# Nanobody substitutions against a Streptomyces secreted protein/lipoprotein

The target, a Streptomyces secreted protein/lipoprotein or one domain of it: MPSKSVDPTAASKGSVLAVYGHYWEEQVKAYAKADTKDTDLRKYATKEALGRSIADALSLKQAGNVMRGAPTSDAKVTSIDLDKKTAVIRDCLDVSRWETVEKKSGKVLPFGQGALTRYETVASAEKWGAKWLITKVEPRETGC

The starting nanobody and first template, numbered sequentially: EVQLVESGGGLVQAGGSLRLSCVASGITISGRRYAWYRQPPGNERDWVATIMVFMILYADSVKGRFTVSRDNAKNTLYLQMNSLEPEDTATYYCWDPENEIWGQGTLVTVSS

The predicted pose of the binder on its target:
Amino acid sequence: MPSKSVDPTAASKGSVLAVYGHYWEEQVKAYAKADTKDTDLRKYATKEALGRSIADALSLKQAGNVMRGAPTSDAKVTSIDLDKKTAVIRDCLDVSRWETVEKKSGKVLPFGQGALTRYETVASAEKWGAKWLITKVEPRETGC
Amino acid sequence: EVQLVESGGGLVQAGGSLRLSCVASGITISGRRYAWYRQPPGNERDWVATIMVFMILYADSVKGRFTVSRDNAKNTLYLQMNSLEPEDTATYYCWDPENEIWGQGTLVTVSS
């Protein structure tokens, strides 16, 4: 059966986007309990991206807060280099339904004054062995 | 070279307000995590607040009284401190965790 592929990188782009989605799903799990233990975050993230998620979970824990809900993503791979094993993802991330909750009271805390809840994010990925991993996430304070 | 410079500290009476500034140079603050810490006289540095893109977290001792914000055009972070108490007396620092850089600090003294 002949294979039709217009973009020889399409399968790799699909894999990168799948990993990017899992990365956010694991952060949702981690931030729901303010703890990255017993999550699959390390399967999908490394370097600065992993460190940032761990630091954010710690900040939630120190504040006595957790998160409820989830972000939604509208991501595309904007560049991919199979020889260098790198990819760049551009996303319009919507966090408006991803709420911070004070654990003791159940109170939903407001977003920061002037915060964009729907904003552009640029993420970087690298292929380590057979697996893509998110390495860096750079939020932009630009609406989308 | 990345630098953080705090200003706006001073002497204020209990119940008063004060706004601290942290001006960053050598880096754009937009989209980055920053934190405020304070060091009361003779004590260790205590976490006050962390600002990210969509989320700001506060220590219990300052919730409802302190507000963090940023002005990307001025590359400046702010800490608005209201309803100040003598226990808020400390040197206040901004912190860039990604570059591991502290500012020099600005002293706030709250008198009875």

All structures and binding effects here are predictions, not measurements, and may be mistaken.

## Design 1: G31P

G31P, in CDR1, is predicted to be harmless but no help. Glycine's backbone hydrogen bond to target E141 gives way to proline packing along target P139, R140 and E141, apparently an even trade. The template is unchanged.

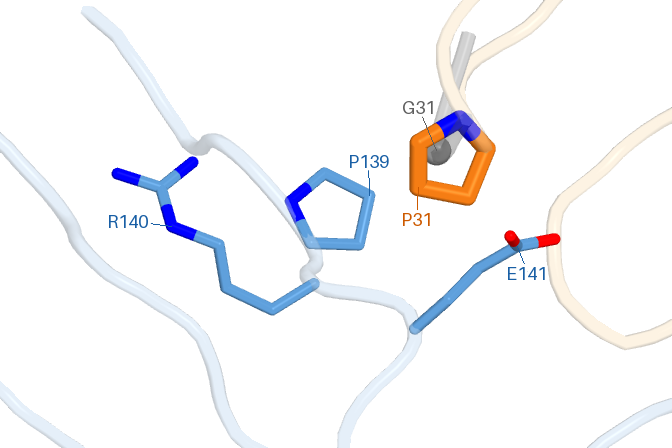
G31P beside target P139, R140 and E141, with the old side chain gray, the new orange and the target blue. Throughout, dashed lines are the polar contacts of just the one model drawn; the text counts only contacts that most of the models share.

## Design 2: G31F + R33Q + M52P + F54E

G31F + R33Q + M52P + F54E is expected to hurt binding and is dropped. The variant cannot be placed reliably. It removes the salt bridge from R33 to target D56 and puts a charge where F54 meets target M67, V95, W98 and Y119, but no substitution can be singled out.

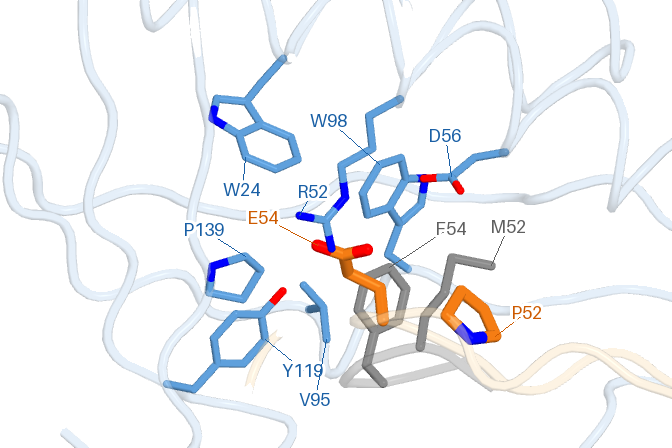
F54E and M52P laid onto the template's pose, near target D56, V95, W98 and Y119.

## Design 3: M52N

M52N, in CDR2, leaves predicted affinity about level. Methionine rests against target D56, whereas asparagine hydrogen-bonds to it, so either kind of contact seems acceptable. The template keeps methionine.

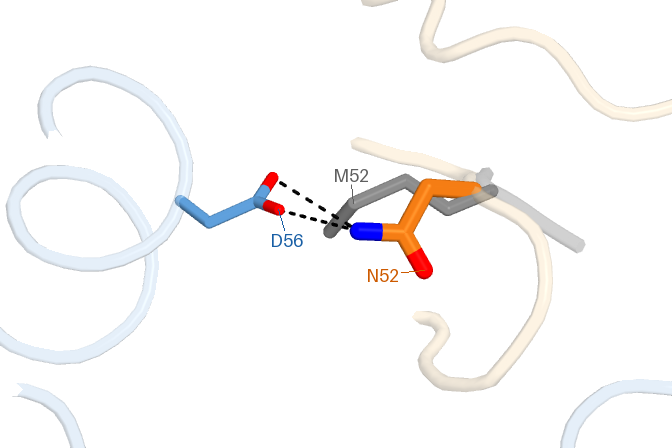
M52N beside target D56.

## Design 4: F54V

F54V is predicted to boost binding greatly and enters the template. This CDR2 residue keeps target V95, trades M67, W98 and Y119 for F111 and A115, and gains a backbone-to-backbone hydrogen bond with target G112. The smaller side chain probably lets the two loops approach closely enough to pair.

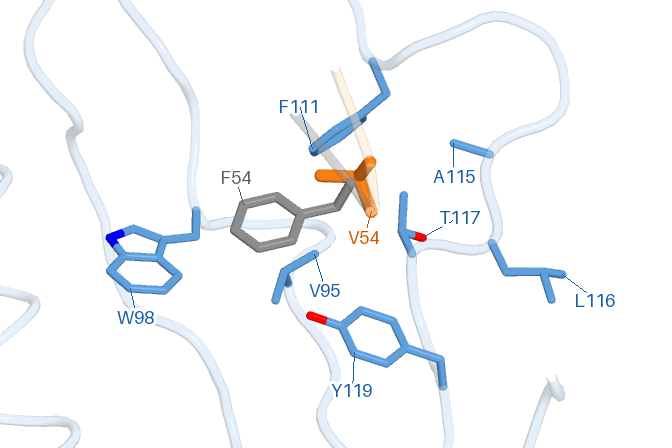
F54V among target V95, W98, F111, A115 and Y119.

## Design 5: S30Q

S30Q brings a predicted gain and is carried forward. Serine, in CDR1, only grazes target P139 and E141. Glutamine lies against E141 and hydrogen-bonds to the backbone of target R140, suggesting that its extra reach matters.

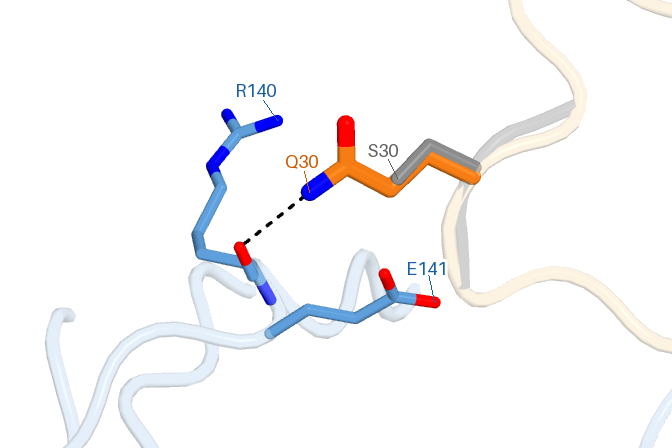
S30Q beside target R140 and E141.

## Design 6: Q30S + Y34L + V54H + M55T

Q30S + Y34L + V54H + M55T is expected to reduce affinity sharply and is discarded. Binder position 30 loses its hydrogen bond, while 34 has no lasting contact either way. H54 keeps the bond to target G112 but loses A115, and T55 only skims the surface where methionine met target T100 and L109. Thinner packing may contribute.

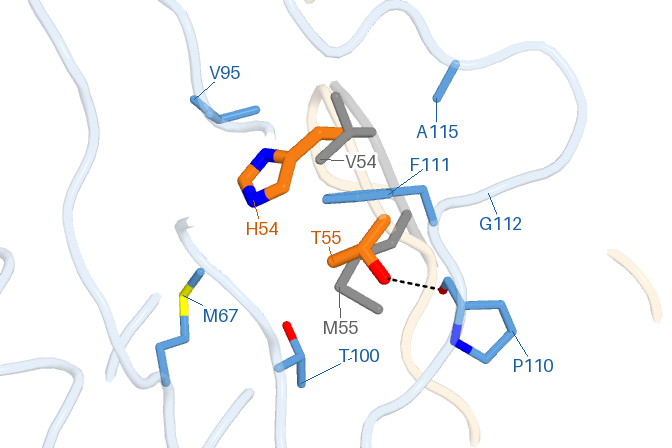
V54H and M55T near target V95, T100, F111, G112 and A115.

## Design 7: G31S

G31S is predicted to diminish binding, so the template keeps glycine. The backbone hydrogen bond to target E141 disappears, leaving contact with target P139. Proline also lost that bond, but its broader packing may have compensated.

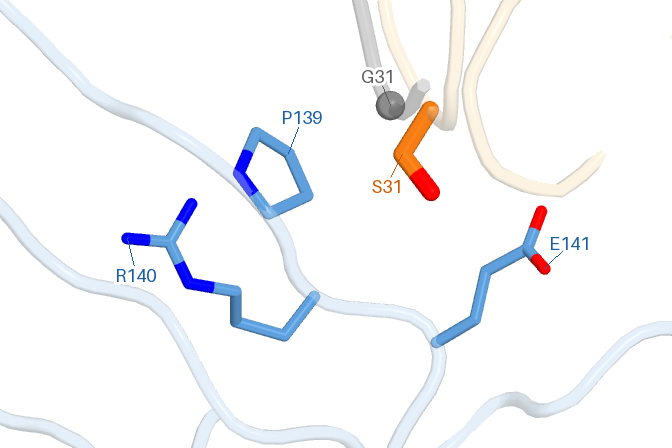
G31S beside target P139, R140 and E141.

## Design 8: G31S + R33N + L57Q

G31S + R33N + L57Q gives a large predicted loss and is set aside. It gives up the salt bridge to target D56 and the CDR2 leucine that lies against target S59 and L60. With no dependable model of the complex, the cause stays uncertain.

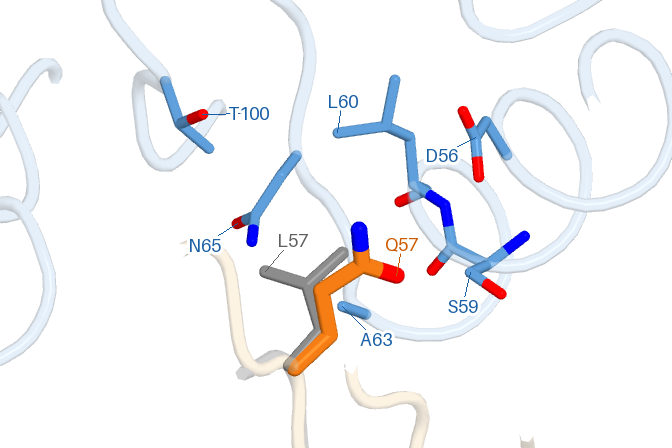
L57Q laid onto the template's pose, near target S59, L60, A63 and N65.

## Design 9: G31S + R33N + P97V + E98F

G31S + R33N + P97V + E98F is expected to enhance affinity and becomes the template. S31 now hydrogen-bonds to target R52. N33 replaces a salt bridge with hydrogen bonds to target D56, S59 and the A55 backbone, and removes a positive charge near R52.

In CDR3, V97 retains proline's contact with target A55. F98 lies against target E48 and G51, where glutamate touched E48 and R52, and binder R32 gains a salt bridge to E48. A glycine leaves room on a helix for a flat ring, and neutral side chains may suit this mix of charges, though credit belongs to the group.

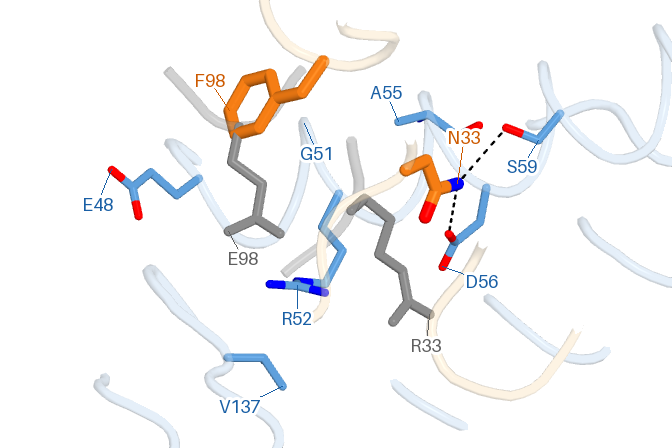
R33N and E98F along target E48, G51, R52, A55, D56 and S59.

## Design 10: L57Q

L57Q alone is predicted to be very harmful and is not adopted. Leucine touches target A63, whereas glutamine hydrogen-bonds to target T100 in a shifted pose. Binder Q30, S31 and R32 lose contacts with target E141, P139 and E48, respectively, which probably outweighs the new bond.

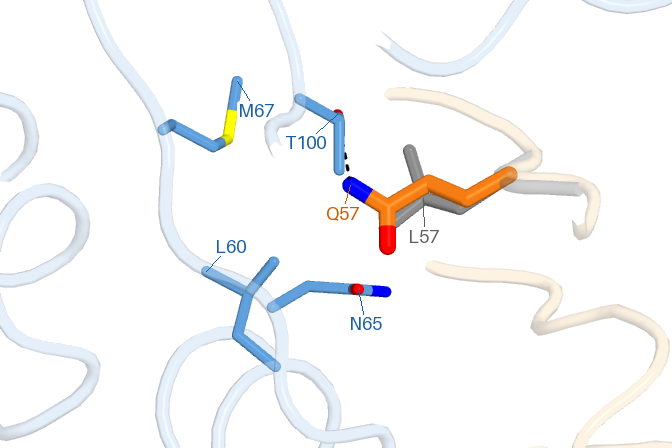
L57Q, with the old binder laid onto the new pose, near target L60, N65, M67 and T100.

## Design 11: Q30S + N33R + V97P

Q30S + N33R + V97P is expected to hurt badly, and the template stands. Restoring these starting residues leaves the binding geometry uncertain. Losing the asparagine's hydrogen bonds to the target helix and the glutamine's contact with target E141 could both matter.

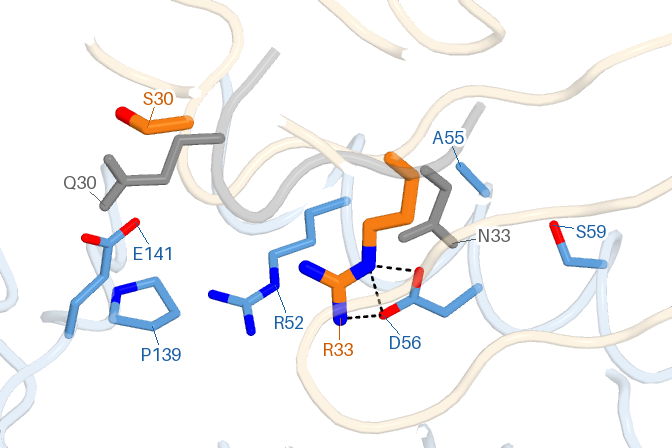
N33R and Q30S near target R52, D56, S59, P139 and E141.

## Design 12: M55I + I56Q + L57Q

M55I + I56Q + L57Q is predicted to be helpful and joins the template. I55 keeps target T100 and F111 while releasing L109 and P110, and position 56 remains peripheral. Q57 preserves leucine's contact with target A63 and adds hydrogen bonds to target N65 and the S59 backbone. Given the predicted loss from L57Q alone, its altered CDR2 neighbors probably help it settle differently.

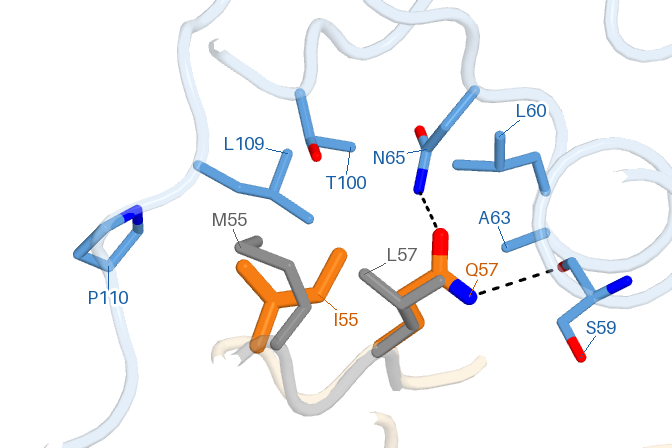
L57Q and M55I near target S59, A63, N65, T100 and L109.

## Design 13: N33D

N33D is predicted to diminish binding severely and is rejected. No reliable complex emerges. Asparagine hydrogen-bonds to target D56 and S59, while aspartate, though similar in shape, lacks a side-chain donor and would likely repel D56.

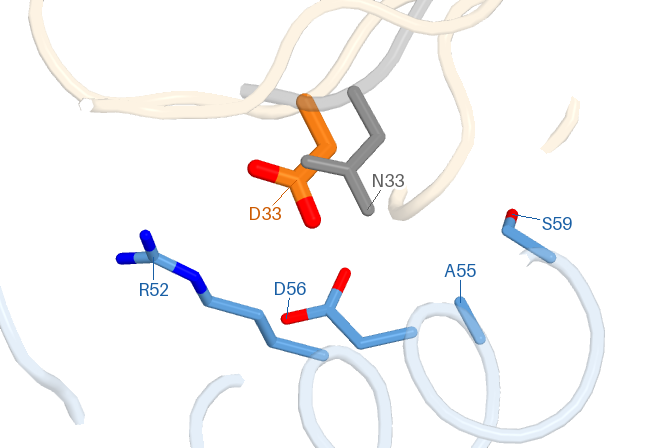
N33D near target R52, A55, D56 and S59.

## Design 14: I55S

I55S brings a steep predicted loss, so isoleucine stays. Serine hydrogen-bonds to target T100 but gives up packing against T100 and F111, and binder S31 loses a hydrogen bond to target R52. This site appears to need nonpolar bulk.

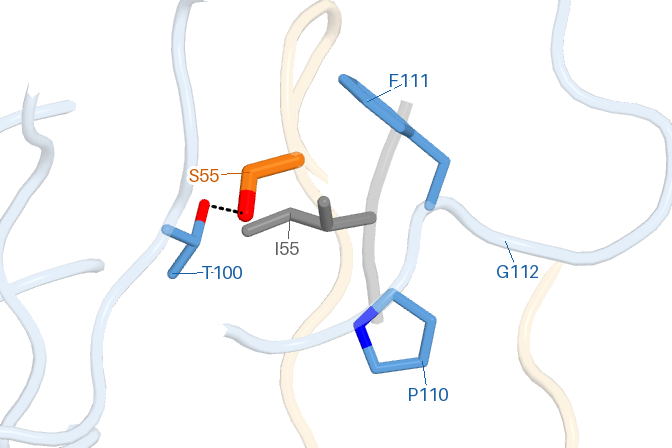
I55S beside target T100, P110, F111 and G112.

## Design 15: F98D

F98D is expected to reduce affinity greatly and is not kept. The binder's placement becomes uncertain. Aspartate cannot cover target E48, G51 and R52 as the ring does, and its charge probably conflicts with E48.

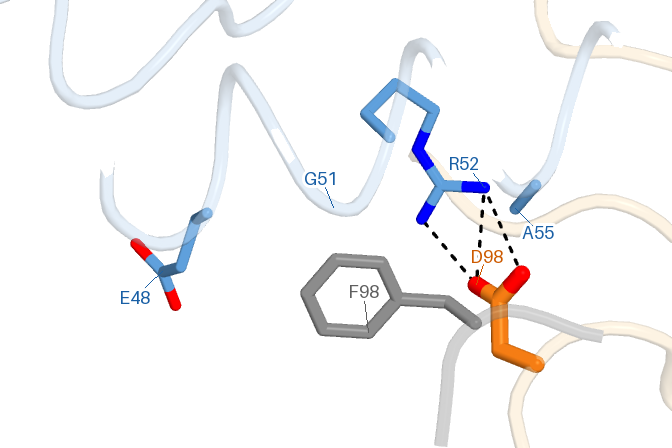
F98D near target E48, G51, R52 and A55.

## Design 16: V54Y

V54Y is predicted to be harmful, and the template retains valine. Tyrosine keeps target V95, F111 and the G112 backbone bond, and trades A115 for W98 and Y119. That bond alone therefore cannot explain valine's advantage; a compact side chain may simply fit better.

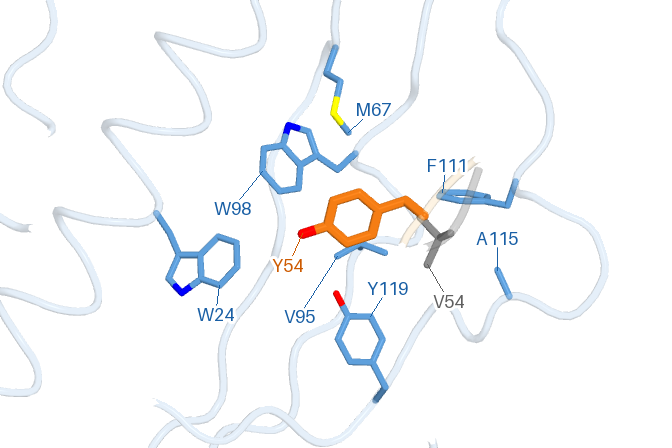
V54Y among target V95, W98, F111, A115 and Y119.

## What the target wants

Design 12 is the best overall, with a large predicted gain over the start. It carries S30Q + G31S + R33N + F54V + M55I + I56Q + L57Q + P97V + E98F.

Its sequence is: EVQLVESGGGLVQAGGSLRLSCVASGITIQSRNYAWYRQPPGNERDWVATIMVVIQQYADSVKGRFTVSRDNAKNTLYLQMNSLEPEDTATYYCWDVFNEIWGQGTLVTVSS

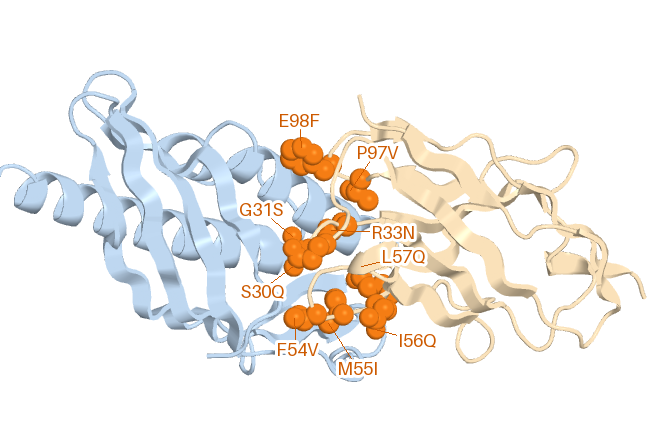
The final complex, with the target pale blue, the binder pale orange and side chains that differ from the start as orange spheres.

Around the target's F111 loop, the predictions favor compact valine at binder position 54, its backbone paired with target G112, and a substantial nonpolar side chain at 55. Near target P139 to E141, they favor a long polar side chain such as glutamine at 30.

Along the target helix, they favor a neutral hydrogen-bonding amide at binder position 33, facing D56 and S59, and an aromatic ring at 98, over E48 to R52. S31 and Q57 offer further hydrogen bonds, but bring predicted gains only alongside other substitutions.

The predictions argue against aspartate at 33 or 98, a bulky ring at 54, serine at 55, and any new hydrogen bond that comes at the cost of the surrounding fit.